The target was a virulence factor domain-containing protein from Rhodobacterales: MAQITLVYWRDIPAQIIAGKGRRGVKKPLPERFEQAIDRAAMKIGAKDSDAYLAEWRKVAAGEEPGDDAEAAEAVLARILSDYDTARLRALIANDGWEPPSS

The starting binder was a 91-residue minibinder: SNEEVKEIIKKTREGKYEEALKLLKEFASKDKKDEEDFNRFLSNAEKLFGKDKAAEIIMKAIVDIVEKKGPEALEDMFDLLGDVAEFKLSQ

The site combined a helical stretch of the target (Asp50 to Glu55), strand residues including Val7, Gln15, Lys26, Trp56 and Lys58, and the acidic helix residues Glu34 and Asp38. It offered nonpolar surface at Leu53, Ala54 and Trp56, with charges of both signs nearby. The binder faced it with helices 3, 4 and 5.

All structures and changes in binding described here were computed, and none was checked by experiment. At each step, mutations were made in the best design so far, called the reference, and the variant was compared with it.

## Step 1: p.Phe87Arg

With p.Phe87Arg in helix 5, the binder came out far ahead in the prediction. Phe87 had rested against the target's Glu34, an aromatic ring beside a carboxylate. Arginine formed a salt bridge with that residue and a hydrogen bond to target Gln15, which probably suited this polar patch better. Elsewhere, binder Ile57, Met77 and Asp83 gained contacts with target Ser49, Trp56 and Gln15, respectively, while binder Gln91 lost its hydrogen bond to Glu34. The variant became the reference.

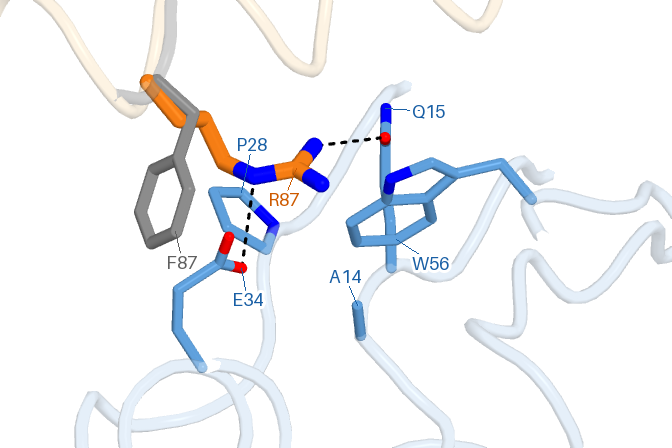
The p.Phe87Arg site, with the old side chain in gray, the new one in orange and target residues, including Gln15 and Glu34, in blue. The close-ups each come from a single predicted structure, whose polar contacts are dashed; some don't hold up in repeat predictions, and the text doesn't count them.

## Step 2: p.Asp83Gln

Predicted affinity was far lower after p.Asp83Gln, also in helix 5. Asp83 had formed a salt bridge with target Lys26 and a hydrogen bond to target Gln15. The variant could not be placed reliably on the target, so the glutamine's contacts were unknown. Losing the negative charge beside Lys26 was a plausible cause. Asp83 stayed.

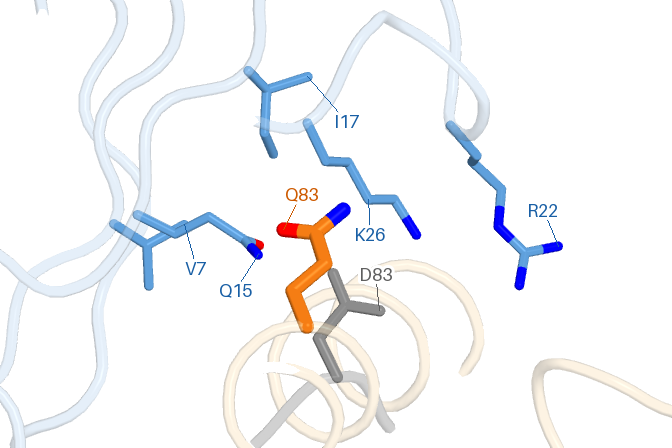
Binder mutation p.Asp83Gln, shown with target Gln15, Arg22 and Lys26.

## Step 3: p.Asp64Lys

The helix 4 mutation p.Asp64Lys came out ahead in the prediction. Aspartate had touched target Ala54. Lysine kept that contact, extended along target Asp50 and Ala51, and formed a salt bridge with Asp50. Binder Lys88 also gained contact with target Tyr52. Either the longer side chain or the reversed charge could have helped, and this step did not separate them. Lys64 was carried forward.

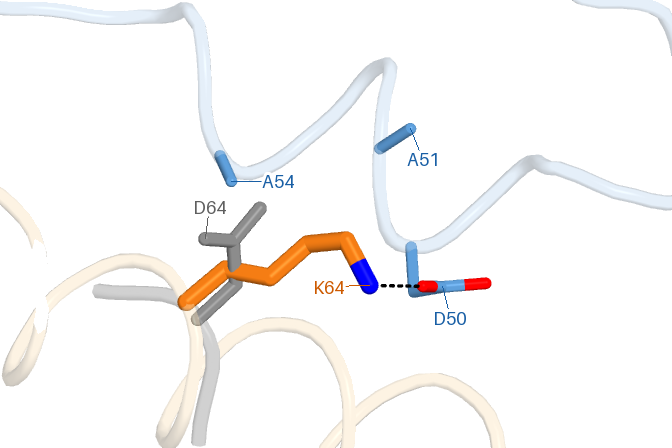
Target Asp50, Ala51 and Ala54 around the binder's p.Asp64Lys.

## Step 4: p.Lys69Arg

Predicted affinity was essentially unchanged by p.Lys69Arg in helix 4. Lysine had donated a hydrogen bond to the backbone of target Trp56, and arginine reached the backbone of target Ala54 as well. Binder Asp31 and Lys33 picked up target Arg22, but binder Arg87 lost its hydrogen bond to target Gln15, and binder Asp83 sat less closely against target Lys26. Gains and losses may have cancelled. The reference kept Lys69.

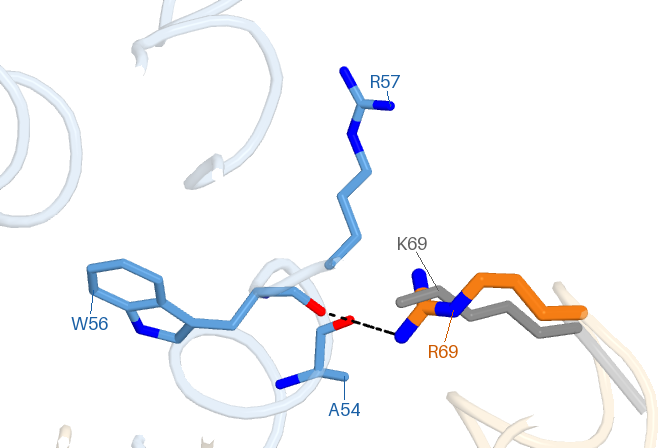
A close view of p.Lys69Arg with target Ala54, Trp56 and Arg57.

## Step 5: p.Ala45Met and p.Glu75Ala

Together, p.Ala45Met in helix 3 and p.Glu75Ala in helix 5 gave higher predicted affinity. Ala45 had made no consistent contact, whereas the longer, nonpolar methionine reached target Leu53. Binder Phe49 shifted from target Ser49 and Leu53 to Asp48, and binder Asp76 met target Lys58. Position 75 had no lasting contact with the target before or after. Hydrophobic packing by Met45 was the more visible explanation, but neither mutation was tried alone. Both entered the reference.

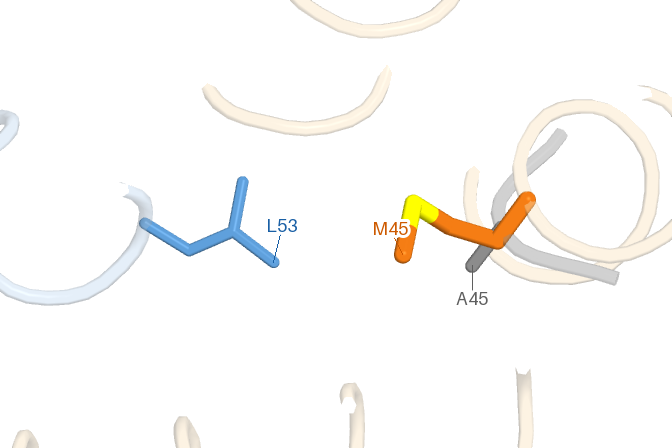
The binder's p.Ala45Met beside target Leu53.

## Step 6: p.Asp79Gln and p.Arg87Gly

The helix 5 pair p.Asp79Gln and p.Arg87Gly finished far behind in the prediction. Asp79 had formed salt bridges with target Lys26 and Lys58, and neutral glutamine managed only a hydrogen bond to Lys58. Glycine gave up the links from Arg87 to target Gln15 and Glu34, and it also tends to destabilize helices. Both mutations removed charge pairing, so either could have contributed. Neither was kept.

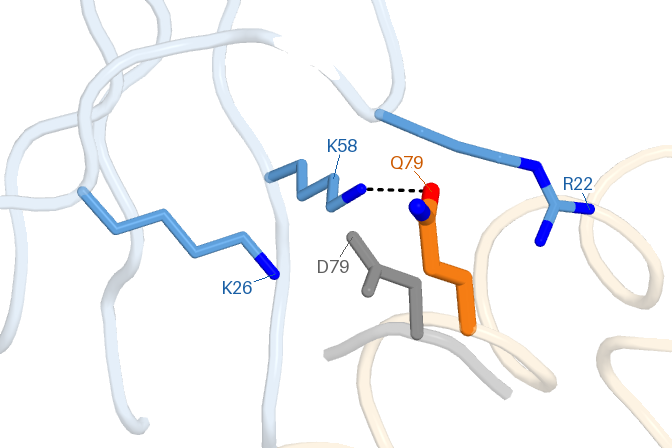
Mutation p.Asp79Gln with the target's Arg22, Lys26 and Lys58.

## Step 7: p.Ala61Leu and p.Arg87His

Predicted affinity was lower with p.Ala61Leu in helix 4 and p.Arg87His in helix 5. Leucine retained the alanine's contacts with target Asp50 and Leu53 and added Ala54, which binder Ile65 then no longer touched. Histidine hydrogen-bonded to target Glu34 but lacked the arginine's salt bridge and its bond to target Gln15. Crowding at position 61, weaker charge pairing at 87, or both may have been responsible. The reference stood.

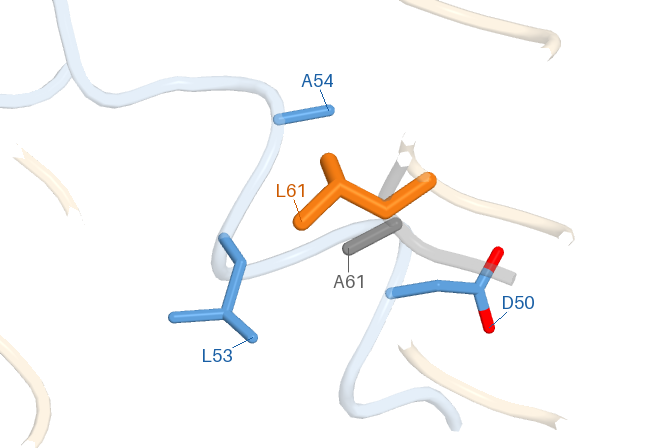
Target Asp50, Leu53 and Ala54 near p.Ala61Leu.

## Step 8: p.Phe49Glu and p.Val84Phe

Combining p.Phe49Glu in helix 3 with p.Val84Phe in helix 5 left the binder far behind in the prediction. Phe49 had lain against target Asp48, and glutamate lost that contact, possibly through repulsion between the acids. Phe84 added target Leu53 to the valine's partners, Tyr52 and Trp56. However, binder Asp79 lost its salt bridge to target Lys58, and binder Asp83 its hydrogen bond to target Gln15. The larger ring may have displaced helix 5, though its effect was not isolated. The pair was dropped.

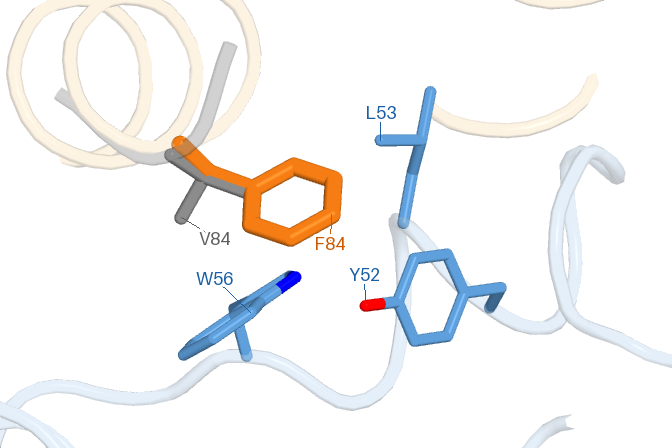
The p.Val84Phe site with target Tyr52, Leu53 and Trp56.

## Step 9: p.Met77Ser

The variant carrying p.Met77Ser in helix 5 came out about level in the prediction. Methionine had touched target Trp56, which the small, polar serine did not, and binder Asp76 lost its close contact with target Lys58. These contacts apparently contributed little. Met77 remained in the reference.

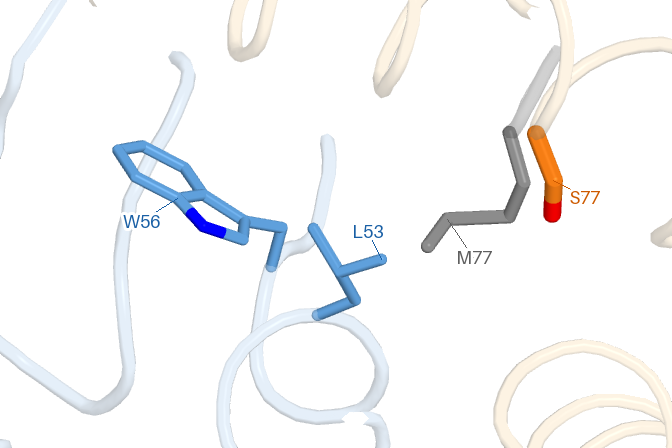
Binder mutation p.Met77Ser alongside target Leu53 and Trp56.

## Step 10: p.Lys68Arg

With p.Lys68Arg in helix 4, predicted affinity stayed about the same. Lysine had formed a salt bridge with target Glu55, while arginine only grazed that residue and target Ala54. This suggested that the particular bridge mattered little, although the retained positive charge might still have been useful. The mutation was not adopted.

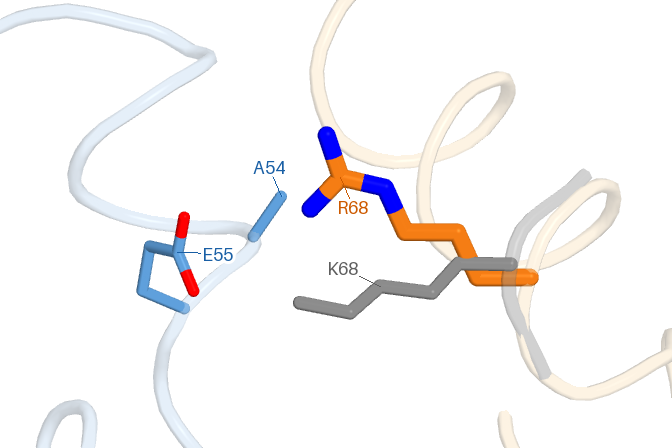
Target Ala54 and Glu55 beside p.Lys68Arg.

## Step 11: p.Lys64Phe and p.Lys88Asn

Much lower predicted affinity followed p.Lys64Phe in helix 4 and p.Lys88Asn in helix 5. Phenylalanine touched only target Ala54, losing Asp50 and Ala51. Lys88 had paired with target Asp38 and leaned on Tyr52, and the shorter, neutral asparagine instead hydrogen-bonded to target Lys47. Binder Asp83 also lost contacts with target Gln15 and Lys26. With losses on both helices, the cost could not be assigned to one mutation. Both lysines stayed.

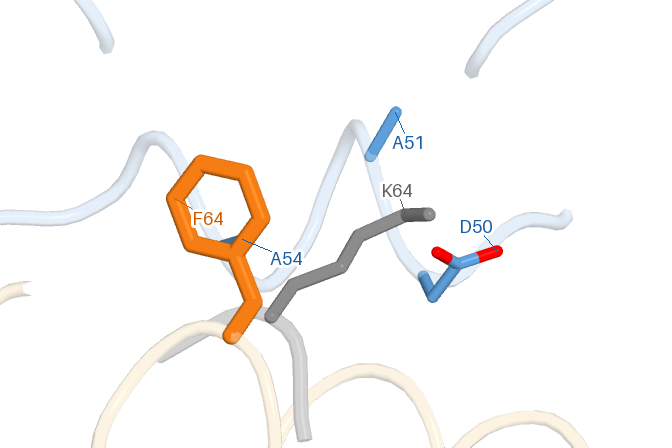
A close view of p.Lys64Phe with target Asp50, Ala51 and Ala54.

## Step 12: p.Lys64Glu

The charge reversal p.Lys64Glu came out roughly even with the reference in the prediction. Glutamate still lay against target Asp50 and Ala54, but it lost Ala51 and the salt bridge, and put a negative charge near target Asp48 and Asp50. Tolerance of this change argued against charge as the main cause of the gain in step 3. Lysine and glutamate are both longer than aspartate, so reaching far enough to lie along Asp50 seemed a better explanation. The reference kept Lys64.

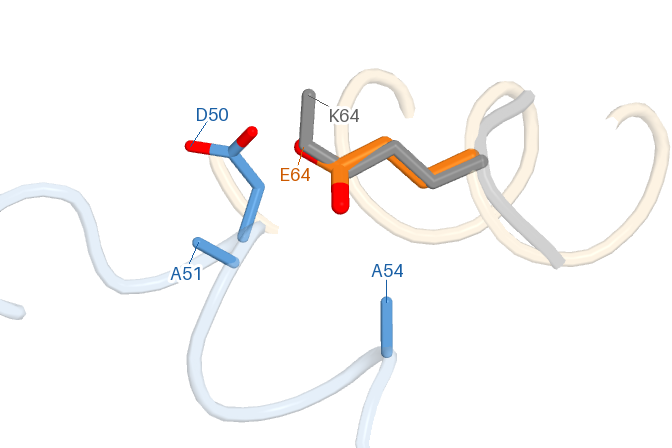
Mutation p.Lys64Glu opposite the target's Asp50, Ala51 and Ala54.

## Step 13: p.Ala61Lys and p.Gln91Ala

The binder with p.Ala61Lys in helix 4 and p.Gln91Ala at the C terminus came out far behind in the prediction. Ala61 had fitted against target Asp50 and Leu53. Lysine lay along target Leu53 and Ala54 and hydrogen-bonded to their backbone, while binder Lys64 lost its packing with target Asp50, Ala51 and Ala54. Gln91 had only brushed target Glu34 and Asp38, and alanine made no lasting contact. Lys61 plausibly crowded out its neighbor, but a contribution from position 91 was not excluded. Neither mutation was retained.

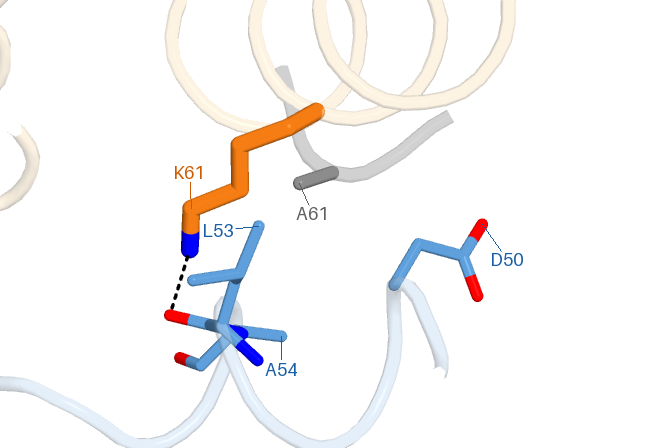
The p.Ala61Lys site with target Asp50, Leu53 and Ala54.

## Step 14: p.Lys68Ser and p.Lys88Val

For p.Lys68Ser in helix 4 with p.Lys88Val in helix 5, predicted affinity was lower. Neither short side chain held on to the target. Position 68 lost its salt bridge to target Glu55, and position 88 lost target Asp38 and Tyr52. Binder Asp83 also lost its bond to target Gln15. Because the Glu55 bridge had seemed dispensable in step 10, position 88 was the likelier cause, although serine also removed the charge at 68. The reference was unchanged.

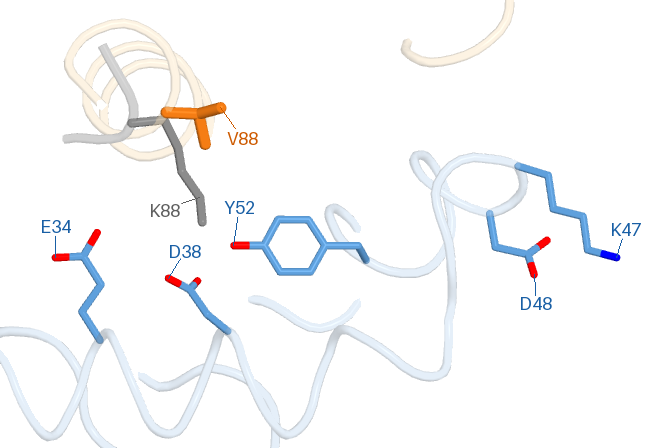
Target Asp38, Lys47 and Tyr52 around p.Lys88Val.

## Step 15: p.Lys64Asp and p.Lys88Arg

Pairing p.Lys64Asp with p.Lys88Arg put the variant far behind in the prediction. Aspartate undid step 3, touching only target Ala54 and placing a like charge near Asp50. Arginine preserved the salt bridge to target Asp38 and added a hydrogen bond to Tyr52, but it also pressed against the target's positively charged Lys47. The reversion probably explained part of the loss, and repulsion at position 88 may have added to it. Both mutations were set aside.

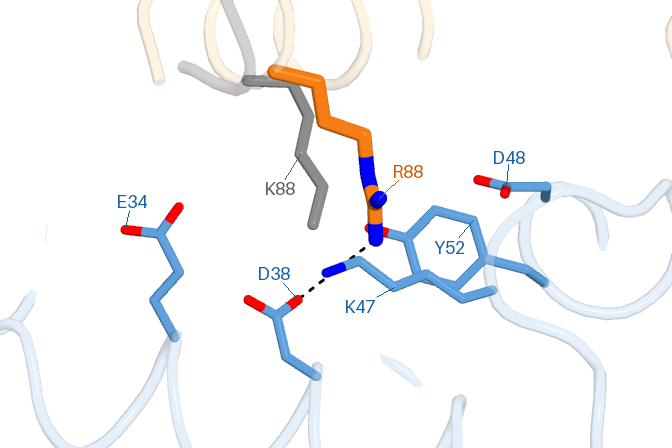
Binder mutation p.Lys88Arg with target Asp38, Lys47 and Tyr52.

## Step 16: p.Lys60Arg

Predicted affinity held steady with p.Lys60Arg in helix 4. Both side chains rested against target Asp50, and arginine also formed a salt bridge with it. As in step 12, charge pairing with Asp50 appeared to matter little, perhaps because water competes well for surface charges. Lys60 stayed.

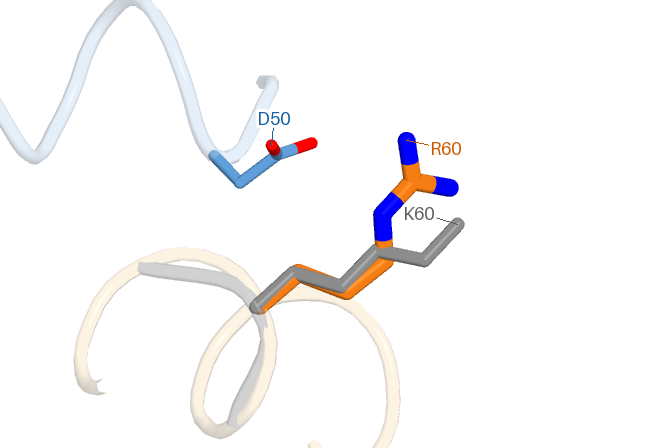
The binder's p.Lys60Arg next to target Asp50.

## Step 17: p.Asp79Trp

In helix 5, p.Asp79Trp came out behind in the prediction. Tryptophan exchanged the salt bridges with target Lys26 and Lys58 for contact with target Ile17, Arg22 and Lys58, plus a hydrogen bond to the Arg22 backbone. Binder Met77, Asp83 and Val84 lost packing with target Trp56, Lys26 and Tyr52, respectively. The added surface apparently did not repay the lost charge and altered fit. The reference kept Asp79.

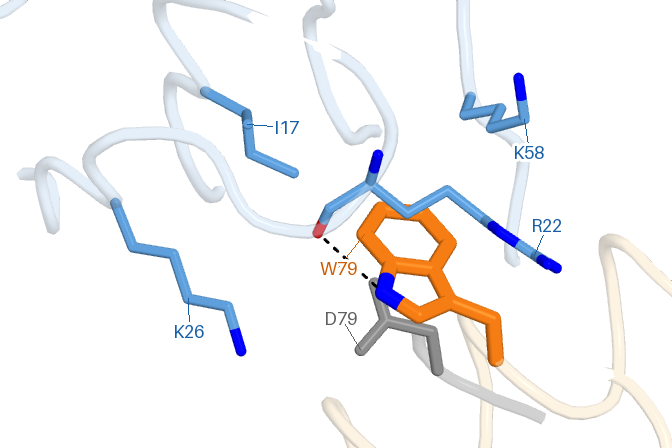
Target Ile17, Arg22, Lys26 and Lys58 near p.Asp79Trp.

## Step 18: p.Ile57Asn and p.Val84Tyr

Predicted affinity was far lower for p.Ile57Asn in helix 4 with p.Val84Tyr in helix 5. Isoleucine had sat against target Ser49, whereas asparagine only skimmed target Asp48 and Leu53. Tyrosine, like phenylalanine in step 8, reached target Leu53 as well as Tyr52 and Trp56. Meanwhile, binder Leu80 lost target Val7 and binder Lys88 lost target Tyr52. Excess bulk at 84 fitted both results, but each involved a second mutation. The pair was not kept.

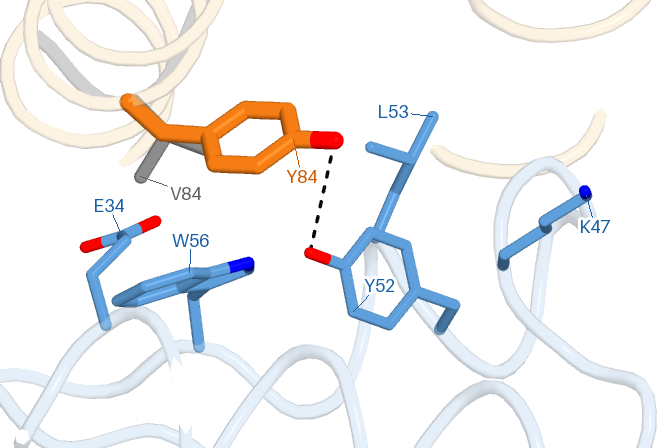
A close view of p.Val84Tyr with target Tyr52, Leu53 and Trp56.

## The resulting design

The best design overall was the reference from step 5, carrying p.Ala45Met, p.Asp64Lys, p.Glu75Ala and p.Phe87Arg. It came out far ahead of the starting binder in the prediction, with a confidently modelled interface.

Its sequence was: SNEEVKEIIKKTREGKYEEALKLLKEFASKDKKDEEDFNRFLSNMEKLFGKDKAAEIIMKAIVKIVEKKGPEALADMFDLLGDVAERKLSQ

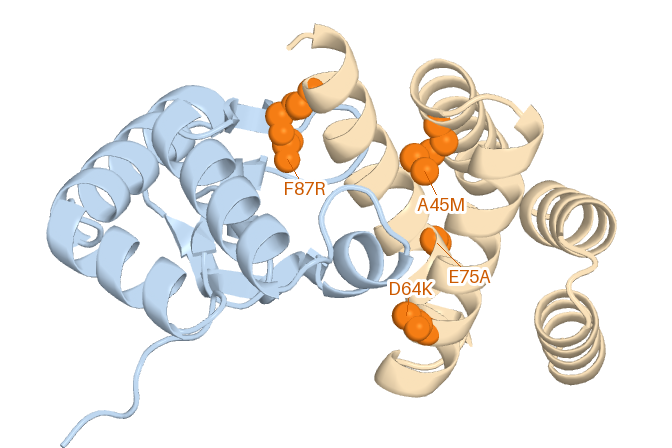
The whole final complex, with the target in pale blue, the binder in pale orange and side chains that differ from the start as orange spheres.

## What the predictions favored

The clearest preference was for matching charges along binder helix 5. Single mutations supported Arg87 facing target Glu34 and Gln15, Asp83 facing target Lys26 and Gln15, and Asp79 facing target Lys26 and Lys58. Binder Lys88, opposite target Asp38, had support only from paired mutations.

Among these charges, binder Leu80, Leu81 and Val84 covered the nonpolar surface around target Trp56 and Leu53, although the two leucines were never varied. Binder Met45 extended this cover and was favored together with Ala75. On helix 4, the predictions favored a longer, flexible side chain of either charge at 64 and, less certainly, a small one at 61. Binder positions 60, 68 and 69 tolerated arginine, and 77 tolerated serine, without predicted gain.

The predictions argued against removing the charges at binder positions 79, 83 and 87 or returning to aspartate at 64. Paired mutations also cast doubt on bulk at 61, aromatic rings at 84, polar residues at 49 and 57, and replacements for Lys88. Larger side chains that made new contacts often came out behind in the prediction when their neighbors lost existing ones.